Designing a minibinder for a bacterial GTP cyclohydrolase 1 type 2 homolog

The starting design is a 73-residue minibinder with three helices resting against this bacterial protein.

Target: MKPSIADLLDLIDSMAPFSLAEAWDNSGLQVGSRTWPGSKVLLALDVTPQVVAEAVSWGADLVLTHHPLVMGPISSIDFSSIQGSIIALCARHRISIVSAHTNLDKAHQGLNDYFARQIDVFPGSSVEPMIPETEDASIGTGRIYTLETRLTLNRLVEQIKSRLKISSVRYVGDRDLMVNTLALCTGSGGSLVGTFLKSGADVFITGDVKYHEARNVEQAGLGLIDVGHFASEHMVIALLAERLRAWAKTTGFEIKVKAFDGEKDPFITV

Starting binder: MTKKEQLEALADRLVEALRRVGNGEITEAEYKAIVAEILDEAREVLGDDAPDNSDDPNAIMLEYFAYIDENFR

A model of the two together, with the target as the first chain:
């Protein structure tokens, strides 16, 4: 039994409702059709030219990403451009492109919760969103976790580097600052620094932090760890693969799931 | 080579050019130049099958895919 794209959209909606996506976001079907086959799934963080070329070569039915191909309205499609040729090739080969973006960030057991688990932060009954989506919210933007055992900022930094297998991060704050409560937003959370400062959390983990946002945390005597956008979100591939495989096992759907090999942080750190 | 085989070879060149620009081996400007060459060659191969507005690269690409790929129709 082979799934359609519609079956895959239903799975994604069940774990991370598309209605949770930010108003500016474009989660869901980007290119393709709900009625097309969805049995060969290529996973990536971004819809890049090399990802699409691999999808064609492998014979993928679906490219499933965290970041959308299309974010704003398209006024024209020029098939000689990179984006236009991606659309043309996907149409030719019946490859759909689907993204689970801010809906997956906000969802219960979504990307933020997955990241926390990967860095060995175990959010018991004390998990809250930084910005609730509803009044009863276990769902919303970002997360606040109360740790069972306090640790210093320096120890948290080293734990993150070890667990993510990265050689460096940027951080703000006193290395001996005791961390009891942490705020988290994978991807680009610099705009949430104000929310963090009002939250009562000791440290904020995120990416894409701007200079003056970091300065505000320093002046508050609190901690900030900038792990970078890519390092905080690339694990979405593992999250989605786990969910697809579990779903296939319980439904009996025949799928092949492949992670794109060779996605790299565009930043090079020397 | 048949006309279909020639057009399929051009399609393979398009996918490879896309991979090269994605990997940083060529620039976007170089990619666009390669696509333009591919479409010029496709126009020549299509001959009488070329669309009426064969100067429009979008028309050429759509006709080229339709010619070689029954699933596109």
């Amino acid at each position: 039994m082979k799934p359609s794209i519609a079956d895959l959209l239903d799975l994604i909606d069940s774990m991370a409702p598309f209605s949770l996506a930010e108003a500016w976001d474009n989660s869901g079907l980007q290119v393709g059709s709900r009625t097309w086959p969805g049995s060969k799934v290529l996973l990536a963080l971004d819809v890049t030219p090399q990802v699409v070329a691999e999808a064609v070569s492998w014979g993928a039915d679906l490219v499933l990403t965290h970041h959308p191909l299309v974010m704003g309205p398209i006024s024209s499609i020029d098939f000689s451009s990179i984006q236009g040729s991606i659309i043309a090739l996907c149409a030719r080969h019946r490859i759909s492109i689907v993204s689970a973006h801010t809906n997956l960030d906000k969802a219960h057991q979504g990307l933020n919760d997955y990241f926390a688990r990967q860095i060995d932060v175990f959010p018991g009954s004390s998990v809250e969103p930084m910005i609730p989506e509803t009044e009863d919210a276990s769902i919303g933007t970002g997360r606040i976790y109360t740790l069972e055992t306090r640790l210093t900022l320096n120890r948290l930094v080293e734990q993150i580097k070890s667990r993510l297998k990265i050689s460096s991060v940027r951080y703000v704050g006193d290395r001996d600052l005791m961390v009891n409560t942490l705020a988290l937003c994978t991807g680009s959370g610099g705009s949430l620094v104000g929310t963090f400062l009002k939250s009562g959390a000791d440290v904020f983990i995120t990416g894409d932090v701007k200079y003056h946002e970091a300065r505000n945390v320093e002046q508050a005597g609190l901690g900030l760890i900038d792990v970078g956008h890519f390092a905080s979100e690339h694990m979405v591939i593992a999250l989605l693969a786990e969910r697809l495989r579990a779903w296939a096992k319980t439904t009996g759907f025949e799928i092949k799931v492949k992670a794109f090999d060779g996605e790299k942080d565009p930043f090079i750190t020397v | 080579m048949t006309k279909k085989e020639q057009l399929e070879a051009l399609a393979d060149r398009l996918v490879e050019a896309l991979r090269r620009v994605g990997n940083g081996e060529i620039t976007e400007a170089e990619y666009k130049a390669i696509v333009a060459e591919i479409l010029d060659e496709a126009r020549e191969v299509l001959g009488d099958d070329a669309p009426d507005n064969s100067d429009d690269p979008n028309a050429i690409m759509l006709e080229y895919f339709a010619y070689i790929d029954e699933n596109f129709r």

Binder helix 1 covers a largely nonpolar target patch including P49, V52, A53, I86 and L89. Helix 2 meets target S80, I82 and S85, while helix 3 reaches target F79, A88 and R92. All structures and outcomes here are computed, not measured, so real binding may differ. Each round mutates the incumbent, the best binder so far.

1. Problem: What follows from M61L+F65I+I68G in helix 3? M61 touches target F79, F65 touches target A88 and R92, and I68 also meets R92. Solution: The variant is inferior by the score. I65 reaches F79 but leaves R92, G68 only grazes R92, and binder D69 loses its salt bridge there. Thinner coverage of that arginine may be the cost.

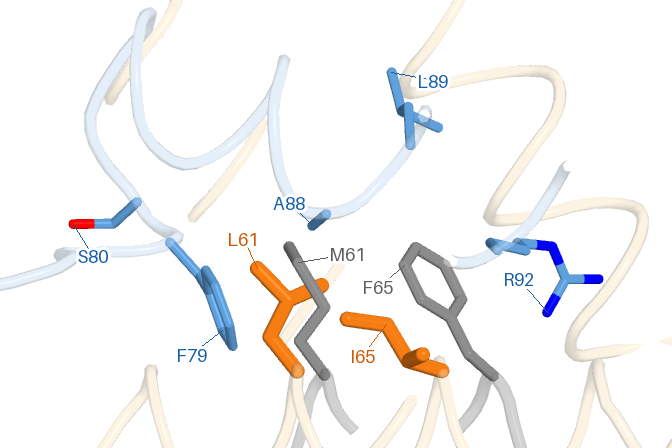
F65I and M61L near target F79, A88 and R92, with old side chains gray, new ones orange and target residues blue. Dashes in these pictures mark polar contacts in a single prediction; some don't hold up in repeat predictions, and the text doesn't count them.

2. Problem: How does V21E fare in helix 1, where valine contacts target P49 and I82? Solution: By the score, it is inferior. No reliable placement emerges, plausibly because a charge suits these nonpolar neighbors poorly.

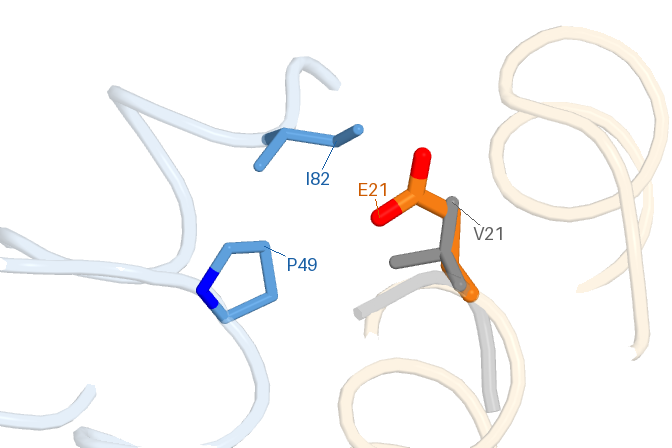
V21E beside target P49 and I82.

3. Problem: What about L18M+R19E+K32I? L18 sits against target P49, V52, A53 and I86. R19 touches target A53 and bonds with E54 and S57, while K32 skims target S80 and S81. Solution: This combination scores as inferior. M18 trades A53 for S85 and L89, E19 makes neither polar bond, and binder G22 loses its backbone hydrogen bond to target Q50. Placing an acid near E54 may contribute.

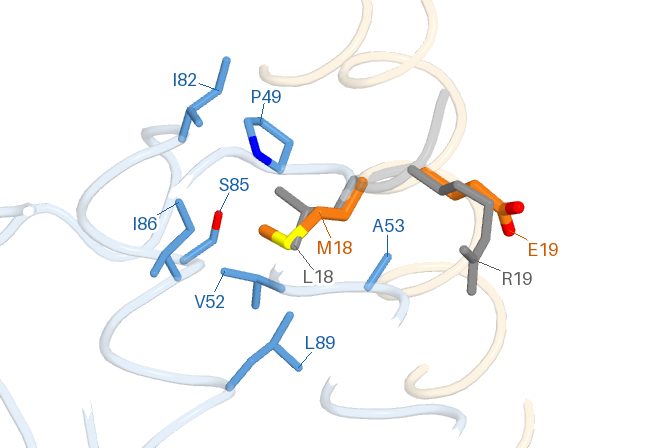
L18M and R19E near target P49, V52, A53 and I86.

4. Problem: What does V21A+L62V+D69K do? V21 contacts target P49 and I82, L62 meets target F79, and D69 pairs with target R92. Solution: The result is far inferior by the score, with no dependable pose. Two shortened nonpolar side chains and a reversed charge could each be responsible.

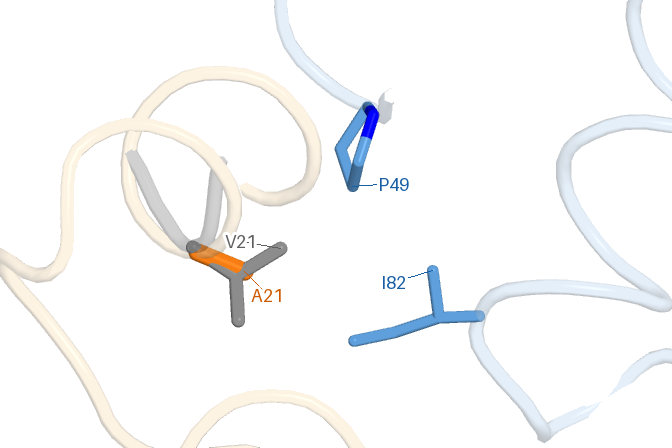
V21A beside target P49 and I82.

5. Problem: How does L14H+Y31V+F65L compare? L14 touches target L89, Y31 touches target I82 and hydrogen-bonds to S85, and F65 covers target A88 and R92. Solution: The score marks it far inferior. Its position is uncertain, perhaps because two aromatic rings go while a polar one arrives beside L89.

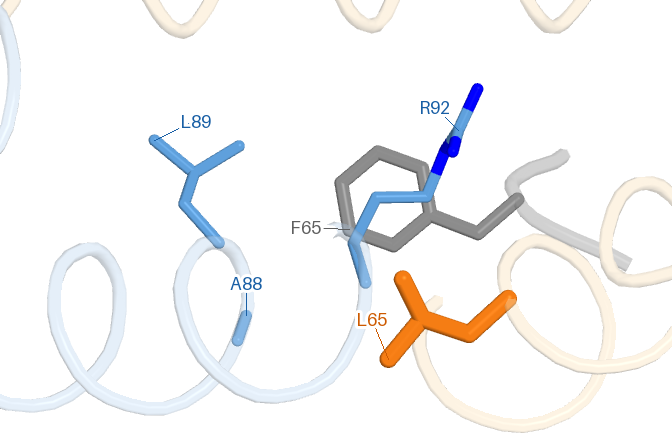
F65L near target A88, L89 and R92.

6. Problem: What happens with R19V alone? The arginine touches target A53, forms a salt bridge with E54 and hydrogen-bonds to S57. Solution: Valine is inferior by the score. It only brushes A53, and binder V15, L18 and V21 each lose a contact, suggesting that arginine's polar bonds help seat helix 1.

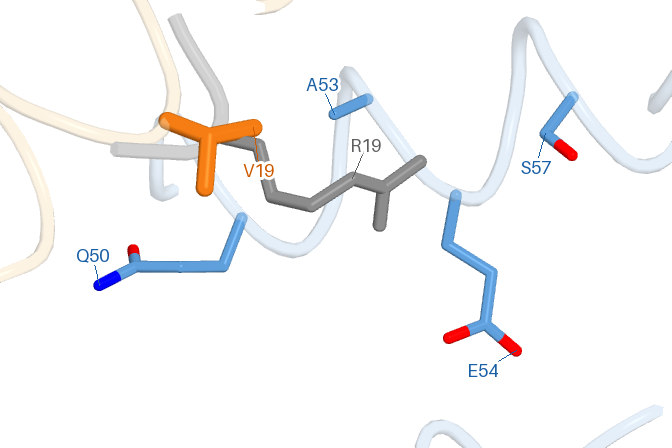
R19V near target A53, E54 and S57.

7. Problem: What comes of M61I+L62A+N71S? M61 and L62 both touch target F79, while loop residue N71 has no lasting contact. Solution: Far inferior by the score, this variant cannot be placed with confidence. Reduced cover for F79 is a plausible cause.

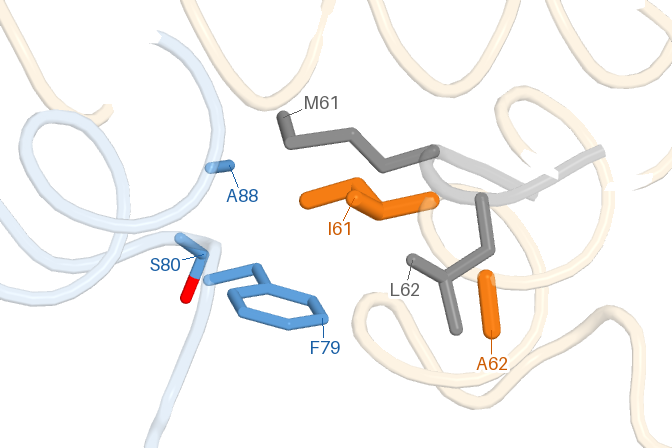
M61I and L62A near target F79, S80 and A88.

8. Problem: How does L62W fare, given that leucine rests against target F79? Solution: It is about level by the score, and the incumbent stays. Tryptophan keeps the F79 contact, while binder D69 loses its salt bridge to target R92. The larger ring seems to fit without gaining partners.

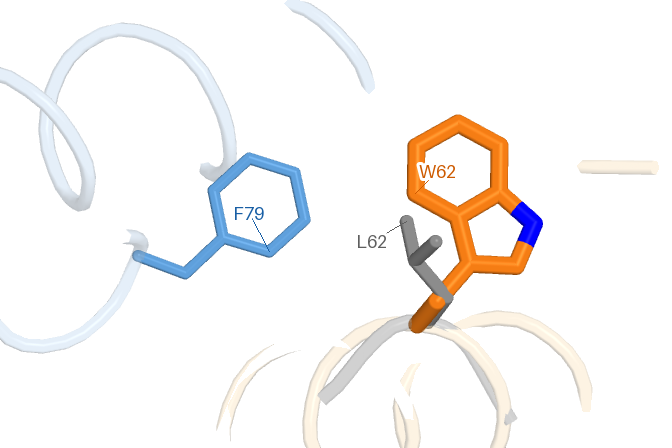
L62W beside target F79.

9. Problem: What is the effect of R19Q+V35Y+M61L? R19 bonds with target E54 and S57, V35 touches target S80, and M61 touches target F79. Solution: The trio proves far inferior by the score and yields no trustworthy pose. Losing arginine's charge or crowding S80 might explain it.

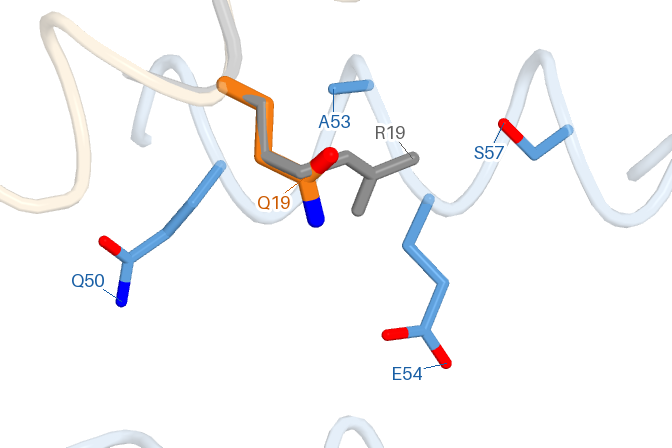
R19Q near target A53, E54 and S57.

10. Problem: What does F72R do at a loop position with no persistent target contact? Solution: It is superior by the score and becomes the incumbent. R72 lies near target R92, where like charges should repel, so the contacts do not explain the gain.

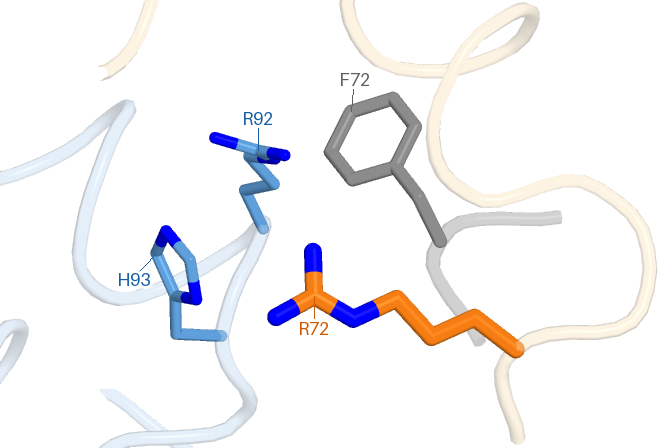
F72R near target R92 and H93, with the old binder overlaid on the new pose.

11. Problem: How does A11Q+L62W+Y64M compare? A11 in helix 1 grazes target R92, L62 meets target F79, and Y64 has no regular partner. Solution: Far superior by the score, this set is carried forward. Q11 hydrogen-bonds to R92, W62 spans target F79, A91 and R92, and binder F65 gains target L89. M64 stays clear of the target. Since L62W alone was level in round 8, any benefit from it probably depends on the other changes, including R72.

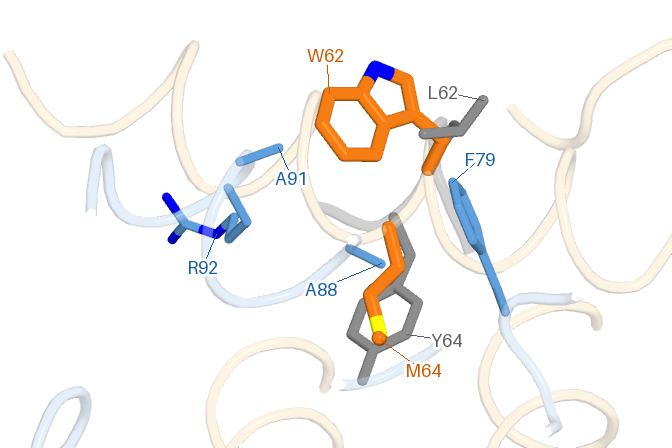
L62W and Y64M with target F79, A91 and R92.

12. Problem: What follows from Q11L+V21L+D69N? Q11 and D69 both bond with target R92, and V21 touches target P49 and I82. Solution: By the score, the variant is far inferior. L21 keeps both contacts, but L11 cannot hydrogen-bond, and N69 offers a hydrogen bond instead of a salt bridge. Binder V15 and F65 also leave target L89. Weaker polar pairing with R92 may contribute.

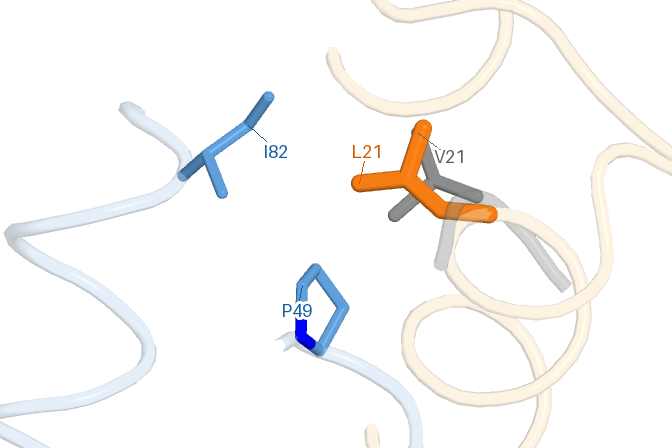
V21L beside target P49 and I82.

13. Problem: What about Q11A+N58D+W62L? Q11 bonds with target R92, N58 hydrogen-bonds to the backbone of target I77 and F79, and W62 spans target F79, A91 and R92. Solution: It scores as far inferior. A11 merely skims R92, L62 retains only F79, and D58 loses the I77 bond while sitting near target D78. Lost contacts and repulsion between acids probably add up.

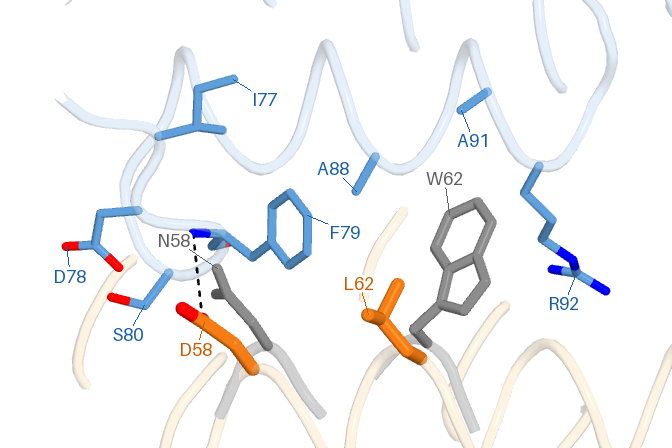
N58D and W62L near target I77, D78, F79 and R92.

14. Problem: How does Q11A+N58T+M61R fare? Q11 bonds with target R92, N58 with the backbone of target I77 and F79, and M61 lies against F79. Solution: The score finds it far inferior. The bonds from positions 11 and 58 vanish, and R61 swaps nonpolar contact for a hydrogen bond to F79's backbone. Binder L14, V21 and V35 lose contacts too, suggesting a looser fit overall.

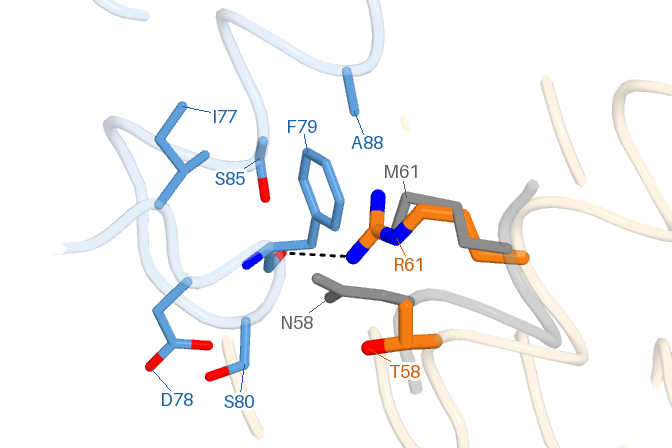
N58T and M61R near target I77, D78 and F79.

15. Problem: What does Y31F+K32E+R72F do? Y31 touches target I82 and hydrogen-bonds to S85, K32 touches target S81, and R72 lies near target R92. Solution: The combination is superior by the score and takes over as incumbent. F31 rests against I82 and S85, while E32 contributes little contact. The restored F72 now meets target A91 and R92, although W62 leaves A91. Binder D69 gains a salt bridge to target R94, and N71 a backbone hydrogen bond to it. A better-seated tail may explain the gain, but no mutation is isolated.

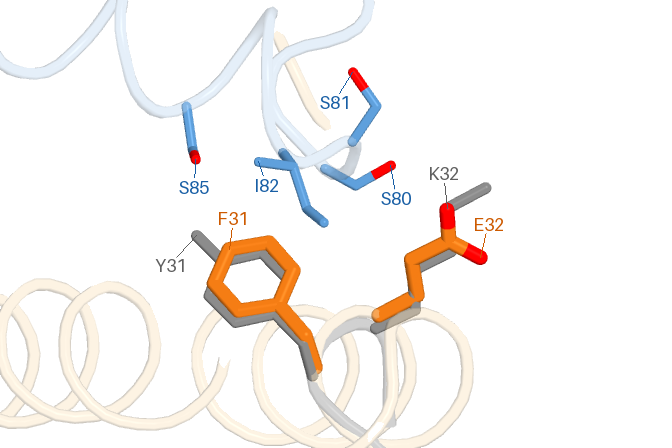
Y31F and K32E near target S81, I82 and S85.

16. Problem: What comes of F31Y+F65I+I68G? F31 touches target I82 and S85, F65 covers target A88, L89 and R92, and I68 brushes R92. Solution: This set is inferior by the score. Y31 regains its S85 hydrogen bond, but I65 leaves L89, binder Q11 switches its bond from R92 to target H93, and both links to target R94 disappear. Round 1 shares F65I+I68G, which casts suspicion on that pair.

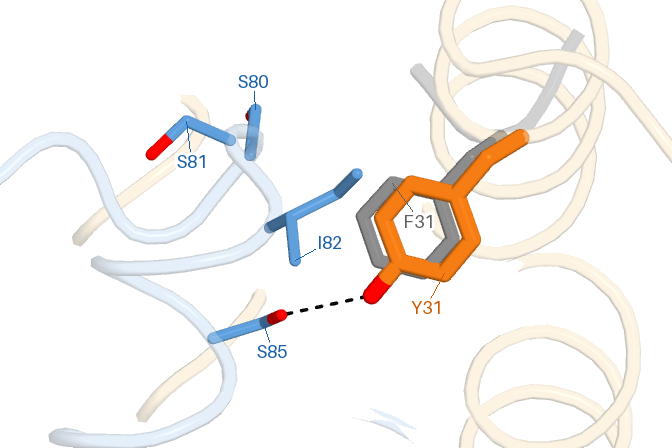
F31Y near target I82 and S85.

The best design overall comes from round 15 and differs from the start by A11Q+Y31F+K32E+L62W+Y64M. It is far superior to the start by the score, with a confidently predicted interface.

Final binder: MTKKEQLEALQDRLVEALRRVGNGEITEAEFEAIVAEILDEAREVLGDDAPDNSDDPNAIMWEMFAYIDENFR

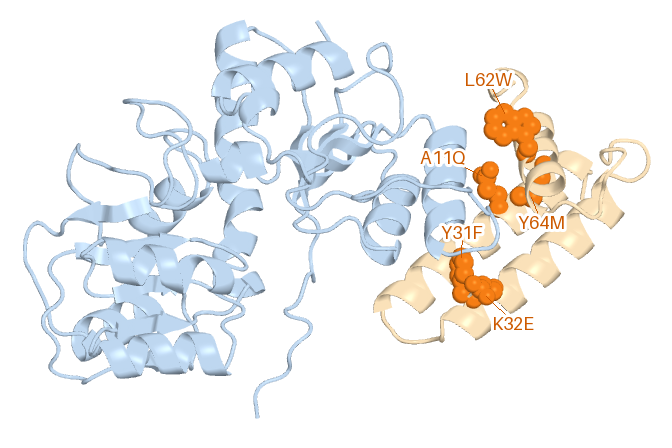
The final complex, with the target pale blue, the binder pale orange and side chains that differ from the start as orange spheres.

What does this target want from a binder? The predictions favor nonpolar L14, V15, L18 and V21 over the target patch around P49, I86 and L89, with R19 reaching target E54 and S57. An aromatic residue at binder position 31 suits target I82. Around target F79, they favor N58 for backbone hydrogen bonds and bulky nonpolar residues at 61 and 62. Around target R92, they favor polar Q11, aromatic F65 and acidic D69, which also reaches target R94.

Single mutations argue against glutamate at binder position 21 and valine at 19. With less certainty, the combined mutations argue against an acid near target D78, smaller side chains at 62 and 65, and removing the charge at 69.